Side-chain edits to an antibody Fv directed at Csx16

A methionine, the very first residue of the target chain, stood out at this site on the CRISPR-associated protein Csx16 from Pseudomonadota: both chains of the starting antibody gathered around it. The rest of the site mixed hydrophobic and charged side chains, many of them on strands. All structures and binding effects described here were computed, and none was measured.

Target sequence: MTIWLVTRHPGAIEWVARQGIQWDKHAAHLDPCEITAGDTVIGSLPINLAAEICNRGARYFNLSLNLPAHLRGRELDAATLTACEARLEEYIVKKVNS

Starting design: VH: QVQLVQSGAEVKKPGSSVKVSCKASGGTFTYDSFHWVRQAPGQGLEWIGRILPYDGDTNYNQKFKGRATITADKSTSTAYMELSSLRSEDTAVYYCARKHLINPRSAEYWGQGTLVTVSS VL: QIQLTQSPSSLSASVGDRVTITCSASSSNVRLYWYQQKPGKAPKAWIYYAEHRASGVPSRFSGSGSGTDYTLTISSLQPEDFATYYCQQEDFGLSTFGGGTKVEIK

The predicted pose of the binder on its target:
């Protein structure tokens, strides 16, 4: 069982660490073929990839935030993520009729 | 060292409310989940609900919706469960349990239990 | 409202016996756990994700199963294993316990 942190953003890595959350492996991009049943993935995945890892029996934790318009498209540090109410939310994502 | 210490035993009359506390020490509080489970004398375990202290998100067993309220205070690292409109069948030991929300390999901790007796 | 049915509700066994306890879920795709409880004490986490032993759980305990049907097996019962065992499921942040299986000395 592996806990994956999947993000290319240094601010997200730092923010997750500040929460006292540990991970086993980090990757900038998800390779869903490396995900097996009982794994956990933390990240901000496109919905189709989140659905794929859930189908493989993994848990998915989304790094969610309330992003004000003036911050869209910017690289956000950990302090800014906290100010945007960054949080980890568990989802089960399933493609319809899959 | 992680510990969970619950408030002491209570004797209550039917129709009243009880609020049980669960003080956590050690570990991180914010991304643990706190569960409340009760056990009536000679009976099995019954899940009441849980809270995620980070954002206060709660889920309840449907049986207890409208009567149970689970809260958490991050500043004191304490979780609470309040049960209202008490009846004699609410007599039970009430446990809190602490699970890491994300890491299944982390140890799970249980409080010592709080006996709540509902009698006239 | 996922229901868990444990079987048997109780059993008597001797030290050294192989013991098998079952837990059937009313729906598939649950995350299943096992707990051990001794009289007068809080439950202890025993098996997580159907098959993984919690820290400190002896290797004579094994969990298996998927979908709706799960088992807890004790390969050679020891005196300290006489207890009540509960299965628990988690699904969408909701949980239920099975009715328990009391393992008694014969």
């Amino acid at each position: 069982m592996t806990i994956w942190l999947v993000t290319r953003h240094p601010g997200a890595i730092e923010w997750v660490a500040r929460q006292g959350i540990q991970w086993d492996k980090h990757a900038a991009h998800l390779d869903p073929c490396e995900i097996t049943a009982g794994d956990t993935v933390i990240g901000s995945l496109p919905i189709n990839l989140a659905a794929e890892i859930c189908n493989r029996g993994a848990r998915y934790f989304n790094l969610s935030l309330n992003l004000p318009a003036h911050l869209r498209g910017r690289e956000l540090d950990a302090a800014t993520l906290t100010a945007c109410e960054a949080r980890l939310e568990e989802y089960i994502v399933k493609k319809v009729n899959s | 060292q992680v510990q969970l210490v619950q408030s002491g035993a209570e004797v209550k009359k039917p129709g009243s409310s009880v609020k049980v506390s669960c003080k956590a020490s050690g570990g991180t509080f914010t991304y643990d989940s706190f569960h409340w489970v009760r056990q009536a004398p000679g009976q099995g375990l019954e899940w009441i609900g849980r809270i995620l202290p980070y954002d206060g998100d709660t889920n309840y067993n449907q049986k207890f919706k409208g009567r149970a309220t689970i809260t958490a205070d991050k500043s004191t690292s304490t979780a609470y469960m309040e049960l209202s409109s008490l009846r004699s069948e609410d007599t039970a030991v009430y446990y809190c349990a602490r699970k890491h929300l994300i890491n299944p390999r982390s140890a799970e901790y249980w409080g010592q239990g709080t006996l709540v007796t509902v009698s006239s | 409202q996922i229901q868990l049915t444990q079987s048997p509700s109780s059993l008597s066994a001797s030290v050294g016996d192989r013991v098998t306890i079952t837990c059937s879920a009313s729906s598939s795709n649950v995350r299943l756990y096992w707990y051990q409880q001794k009289p007068g004490k809080a439950p202890k986490a025993w098996i997580y994700y159907a098959e993984h032993r919690a820290s400190g759980v002896p290797s004579r305990f094994s969990g298996s199963g998927s979908g709706t049907d799960y088992t807890l097996t004790i390969s050679s019962l020891q005196p300290e294993d006489f207890a009540t065992y509960y299965c628990q499921q988690e699904d969408f942040g909701l949980s239920t316990f099975g009715g328990g299986t009391k393992v008694e000395i014969k």

Binder residues are labelled VH or VL, and numbering runs sequentially along each chain, following no antibody scheme. In the starting model, CDR-H3 laid VH Leu101 and Ile102 against a hydrophobic patch formed by target Ile21, Ile42 and Phe61, while VH Arg105 paired with target Asp24. VH Pro104 and VL Tyr48, Tyr49 and His52 surrounded target Met1. Each variant was made from the reference, meaning the best design so far, and compared with it.

Variant 1. The predicted effect of VH Leu101Glu on binding was about null. Glutamate kept the backbone hydrogen bond to target Arg59, but gave up leucine's packing against target Phe61 and brought a negative charge near target Glu90. VH Arg105 meanwhile gained contact with target Met1. The backbone bond, which either residue can make, may have mattered more than the side chain. The reference was unchanged.

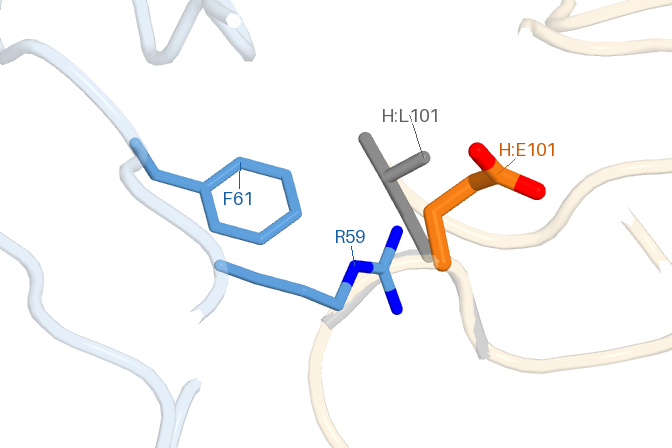
VH Leu101Glu, with the old side chain in gray, the new one in orange, and target Arg59 and Phe61 in blue. Each close-up shows one of several predicted models, with close polar atoms joined by dashes; the text goes by what most predictions agree on, which may be fewer bonds.

Variant 2. Under VH Tyr54Ile and VH Arg105Asn, predicted affinity moved sharply downward. The tyrosine had rested on target Arg87 and hydrogen-bonded to the backbone there and at Ala86. The arginine had bonded to the backbone of target Met1 and formed the salt bridge with Asp24, which a short, neutral asparagine cannot replace. The variant could not be placed reliably on the target, and the two effects could not be separated. Both edits were dropped.

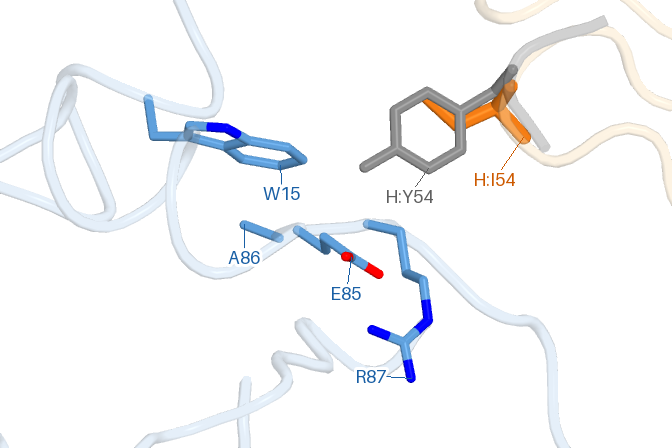
VH Tyr54Ile, laid onto the earlier design's pose, with target Trp15, Glu85, Ala86 and Arg87.

Variant 3. VH Asn103Tyr was combined with VL Tyr49Trp. Relative to the reference, computed affinity was greatly lowered. The asparagine had touched target Ile3, and the tyrosine had lain against target Met1 and Gly38 while hydrogen-bonding to Arg59. Both replacements added bulk, so crowding was plausible, but there was no trustworthy pose in which to check it. Neither was kept.

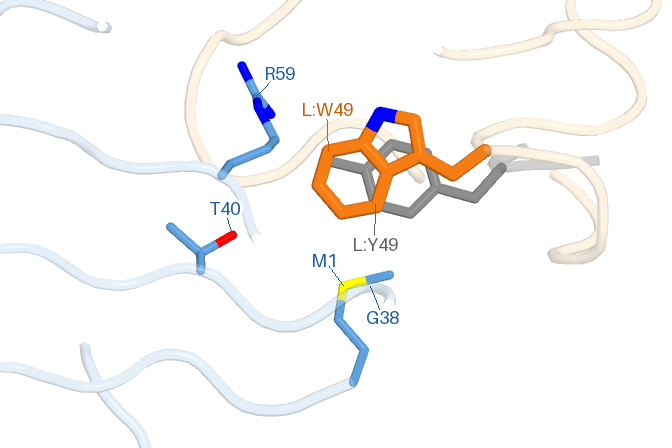
VL Tyr49Trp with target Met1, Gly38, Thr40 and Arg59.

Variant 4. In the VH Arg105His variant, predicted binding was far weaker than in the reference. No dependable arrangement of the complex emerged. Histidine is shorter than arginine and mostly uncharged at neutral pH, so it probably could not sustain the salt bridge to target Asp24. Arginine stayed.

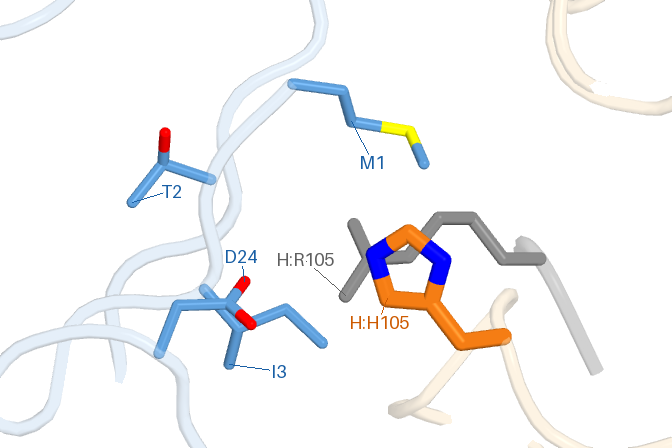
VH Arg105His with target Met1, Thr2, Ile3 and Asp24.

Variant 5. The computed effect of VH Ile102Val with VL His52Ala was strongly unfavorable. Valine, one carbon smaller, still touched target Ile42 and Phe61 but no longer Ile21, which VH Tyr31 also ceased to contact. Alanine lost the histidine's packing against target Met1. The interface thus thinned in two places, and neither edit could be blamed alone. The reference stood.

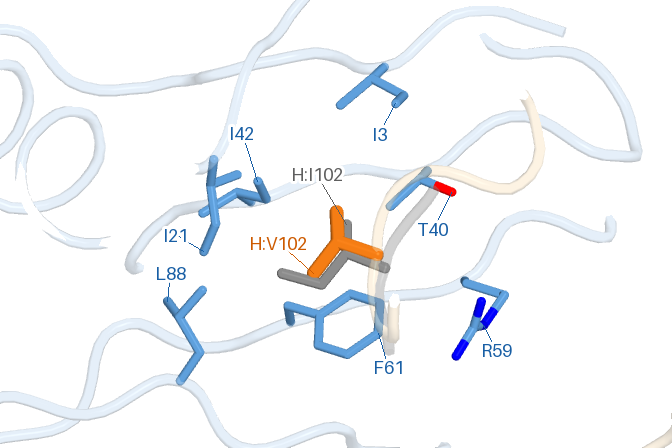
VH Ile102Val among target residues including Ile21, Ile42 and Phe61.

Variant 6. Under VH Asn103Asp, predicted affinity moved upward. Aspartate has nearly the shape of asparagine and touched target Ile3 as before. Nearby, VH Ile102 gained a backbone hydrogen bond to target Arg59, VH Arg105 exchanged its hydrogen bond to target Met1 for packing, and VL His52 lost contact with that methionine. The new charge may have helped CDR-H3 settle differently, since it formed no salt bridge with the target itself. This variant became the reference.

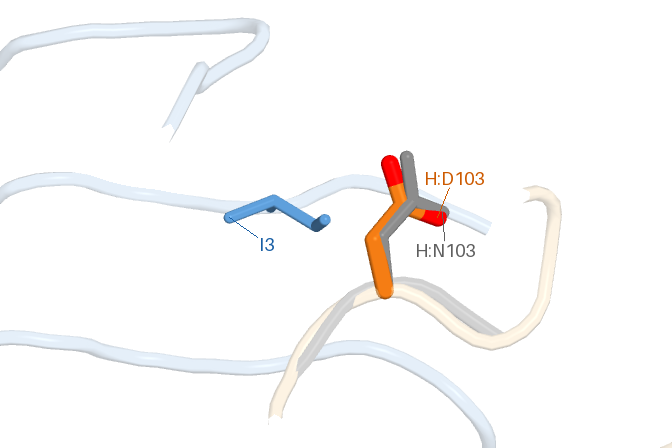
VH Asn103Asp beside target Ile3.

Variant 7. VH Tyr54Met was paired with VH Ile102Val. Modelled affinity was neither appreciably raised nor lowered. Methionine kept the tyrosine's contact with target Arg87 and added Leu88. Valine lost target Ile21 and the backbone bond to Arg59, but retained Phe61 and touched Ile3 and Ile42. One set of hydrophobic contacts apparently substituted for another, so valine was tolerable in this combination. Neither edit was carried forward.

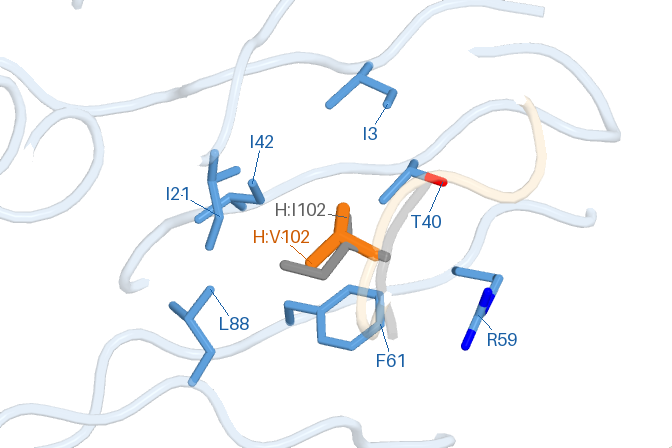
VH Ile102Val with target residues including Ile3, Ile21, Ile42, Arg59 and Phe61.

Variant 8. In the VH Tyr54Ala variant, binding was predicted to be stronger than in the reference. Tyrosine had leaned on target Arg87, whereas alanine made no lasting contact, and nothing was gained elsewhere. The contacts did not explain the result, although a large ring at this spot may have cost more to accommodate than it returned. The alanine joined VH Asp103 in the reference.

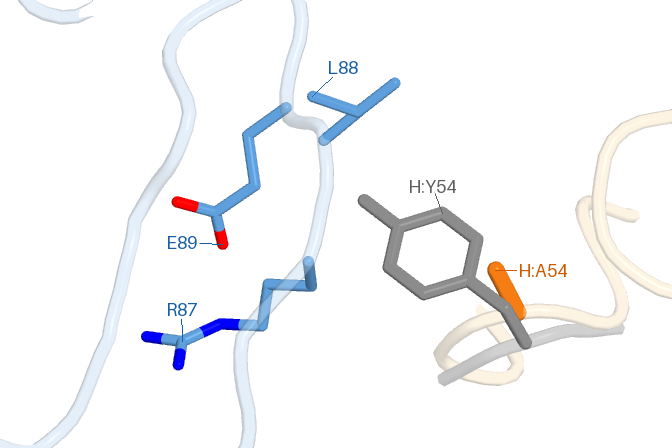
VH Tyr54Ala with target Arg87, Leu88 and Glu89.

Variant 9. The predicted effect of VL Asp91Tyr with VL Phe92Gly was favorable. The aspartate had made no steady contact, but its tyrosine replacement settled against target Ile92, previously the phenylalanine's partner, which glycine only grazed. In effect, the aromatic ring moved one place along CDR-L3, perhaps to a better fit. The gain came despite losing the VH Ile102 bond to target Arg59, a VH Arg105 contact with target Ile3, and the VL Arg31 salt bridge to target Glu90. Both edits entered the reference, their separate contributions unknown.

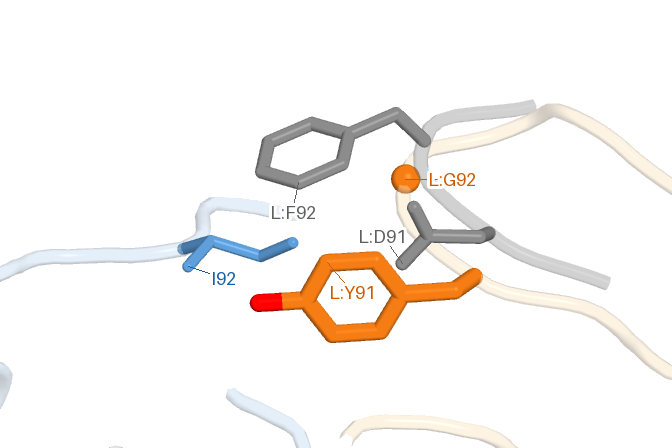
VL Asp91Tyr and VL Phe92Gly beside target Ile92.

Variant 10. Under VH Ser33Ala, computed affinity hardly moved. Neither residue made steady contact with the target, so removing this CDR-H1 hydroxyl presumably took nothing from the interface. The reference kept serine.

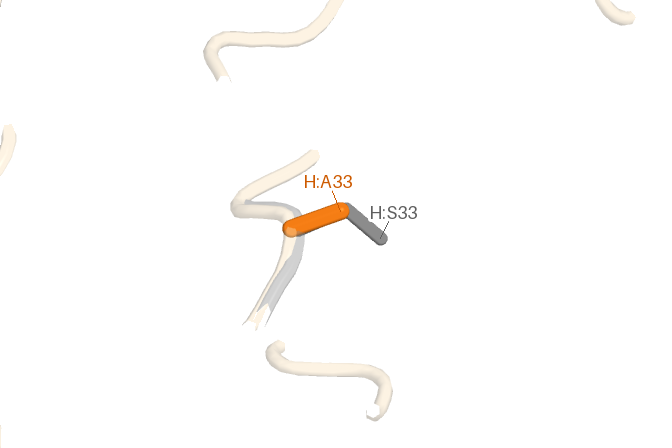
VH Ser33Ala, with no target residue near enough to be drawn.

Variant 11. The next edit was VL Arg31Phe. Relative to the reference, predicted affinity was essentially level. Phenylalanine preserved the packing against target Arg59 and removed the closeness of two positive charges, while VH Arg105 regained target Ile3. That repulsion was apparently minor, or its relief was offset. The edit was not adopted.

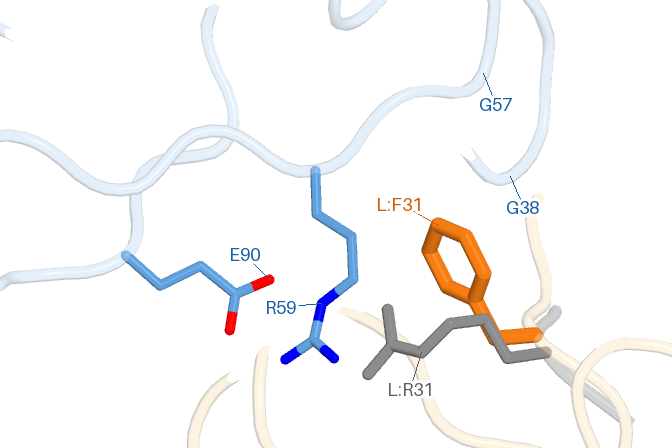
VL Arg31Phe with target Gly38, Gly57, Arg59 and Glu90.

Variant 12. With VH Pro104Leu and VL Tyr48Phe, modelled binding was much weaker than in the reference. Phenylalanine, at a framework position, still touched target Met1, but leucine lay against target Arg59 where proline had lain against Met1. VL Tyr49 lost its hydrogen bond to target Arg59, and VH Ile102 lost target Ile42. Proline restricts the backbone and may have held CDR-H3 in shape, although the pairing left its role unproven. Both edits were discarded.

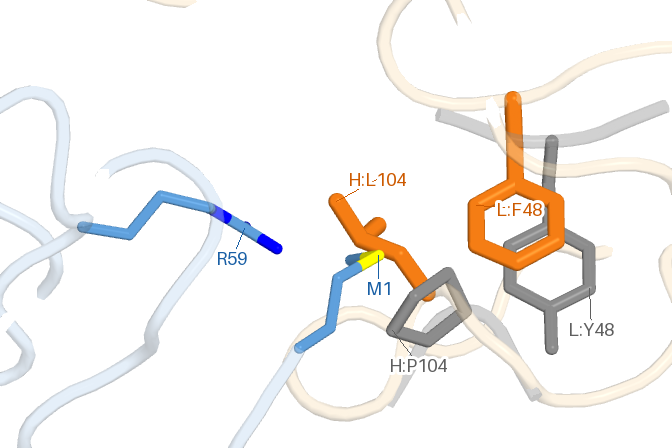
VH Pro104Leu and VL Tyr48Phe with target Met1 and Arg59.

Variant 13. The computed effect of VH Ile102Trp on binding was unfavorable. Tryptophan kept isoleucine's contacts with target Ile21, Ile42 and Phe61, added Ile3, Thr40 and Leu88, and made a backbone hydrogen bond to Thr40. However, VH Tyr31 lost both its packing and its hydrogen bond at target Leu88. The large indole may have touched more residues while fitting the patch less well. Isoleucine was retained.

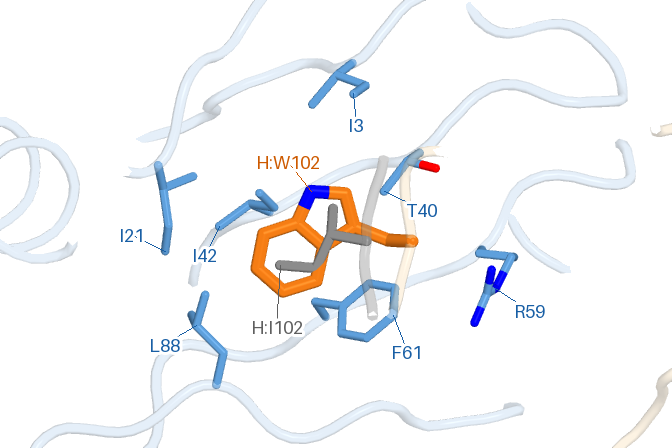
VH Ile102Trp among target Ile3, Ile21, Thr40, Ile42, Arg59, Phe61 and Leu88.

Variant 14. Under VH Tyr31Asn, predicted affinity stayed about where it was. Tyrosine's packing against target Gln19, Ile21 and Leu88, and its bond to the Leu88 backbone, gave way to a hydrogen bond with the Gln19 backbone. The VH Ile102 bond to target Arg59 and the VL Arg31 salt bridge to target Glu90 returned, possibly in compensation. This suggested that lost tyrosine contacts were not the whole explanation for variant 13. The reference was unchanged.

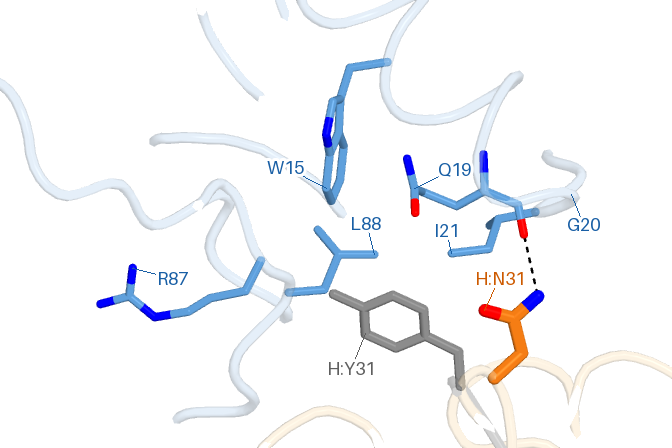
VH Tyr31Asn with target residues including Gln19, Ile21 and Leu88.

Variant 15. VL Tyr49Trp was tried alone. Relative to the reference, expected affinity was lowered. Tryptophan lay against target Met1, Gly38 and Arg59, but lacked tyrosine's hydrogen bond to Arg59. Renewed contacts of VH Ile102 with target Arg59 and of VL His52 with target Met1 did not make up the difference. A tyrosine hydroxyl can accept a hydrogen bond from arginine, whereas the indole NH is a donor, which may explain the preference. Tyrosine stayed.

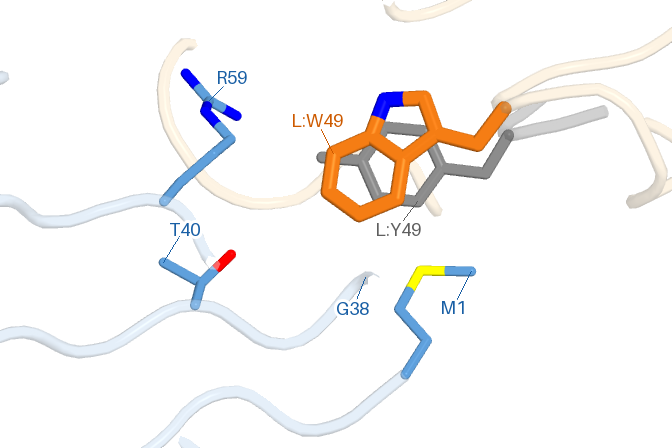
VL Tyr49Trp beside target Met1, Gly38, Thr40 and Arg59.

Variant 16. In the VH Arg105Leu variant, predicted binding was far weaker than in the reference. Arginine had both touched target Met1 and paired with Asp24, while the leucine variant had no reliable pose. Leucine offers hydrocarbon without charge, so hydrophobic bulk alone seemed insufficient here. The edit was dropped.

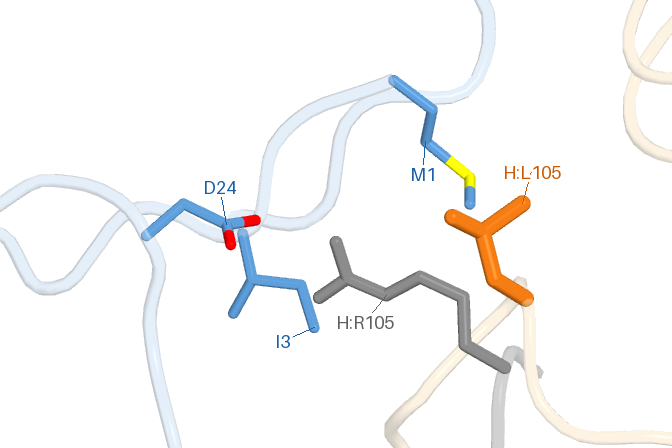
VH Arg105Leu with target Met1, Ile3 and Asp24.

Variant 17. The predicted effect of VH Arg105Glu on binding was strongly unfavorable. Glutamate still touched target Met1, but the salt bridge to Asp24 was gone. VH Tyr31 also lost target Ile21 and its bond to the Leu88 backbone, while VL His52 regained target Met1. Because the packing at the edited position survived, the reversed charge was the likeliest cause. The reference stood.

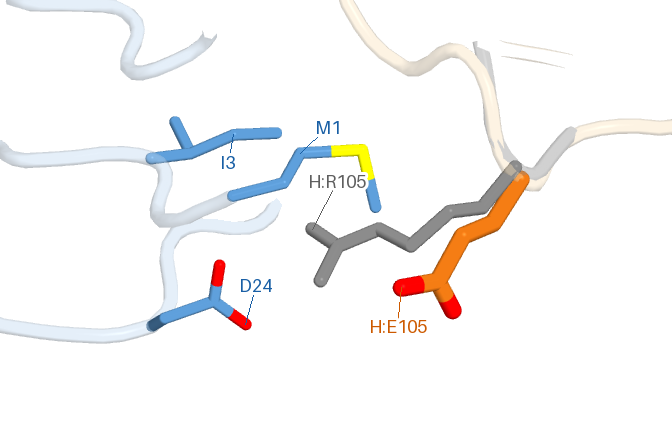
VH Arg105Glu beside target Met1, Ile3 and Asp24.

The best design overall was variant 9, which carried VH Tyr54Ala, VH Asn103Asp, VL Asp91Tyr and VL Phe92Gly. It was predicted to bind far better than the start, and its interface was modelled with confidence.

Final design: VH: QVQLVQSGAEVKKPGSSVKVSCKASGGTFTYDSFHWVRQAPGQGLEWIGRILPADGDTNYNQKFKGRATITADKSTSTAYMELSSLRSEDTAVYYCARKHLIDPRSAEYWGQGTLVTVSS VL: QIQLTQSPSSLSASVGDRVTITCSASSSNVRLYWYQQKPGKAPKAWIYYAEHRASGVPSRFSGSGSGTDYTLTISSLQPEDFATYYCQQEYGGLSTFGGGTKVEIK

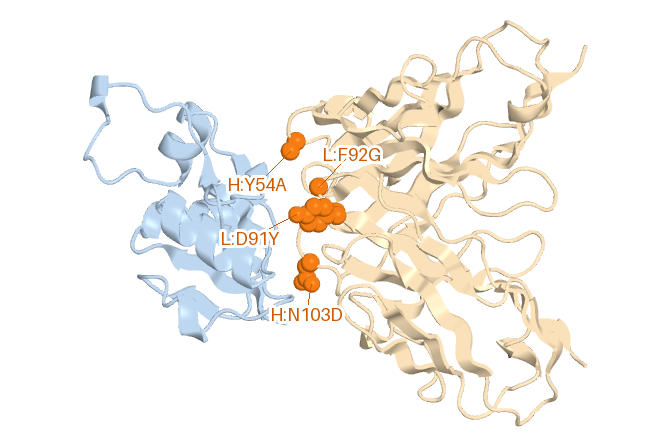
The whole final complex, with the target in pale blue, the binder in pale orange, and side chains that differ from the start as orange spheres.

The predictions favored an interface centred on CDR-H3. The clearest preference was for a long, positive side chain at VH 105, opposite target Asp24: histidine, leucine and glutamate each fared far worse. At VH 102, a medium-sized branched hydrophobe suited target Ile21, Ile42 and Phe61, with isoleucine the safest choice and valine giving mixed results in paired edits. Aspartate was preferred to asparagine at VH 103. Around target Met1 and Arg59, the models favored VL Tyr49 with its hydroxyl, along with VH Pro104 and VL Tyr48, which were tested only together.

Elsewhere, the predictions favored a small residue at VH 54, and an aromatic ring at VL 91 against target Ile92, paired with glycine at VL 92. VH 31, VH 33, VH 101 and VL 31 each tolerated the one replacement tried. The computed results argued against removing the positive charge facing target Asp24, replacing VH Pro104 and VL Tyr48 together, and placing tryptophan at VH 102 or VL 49, where broader contact came with weaker predicted binding.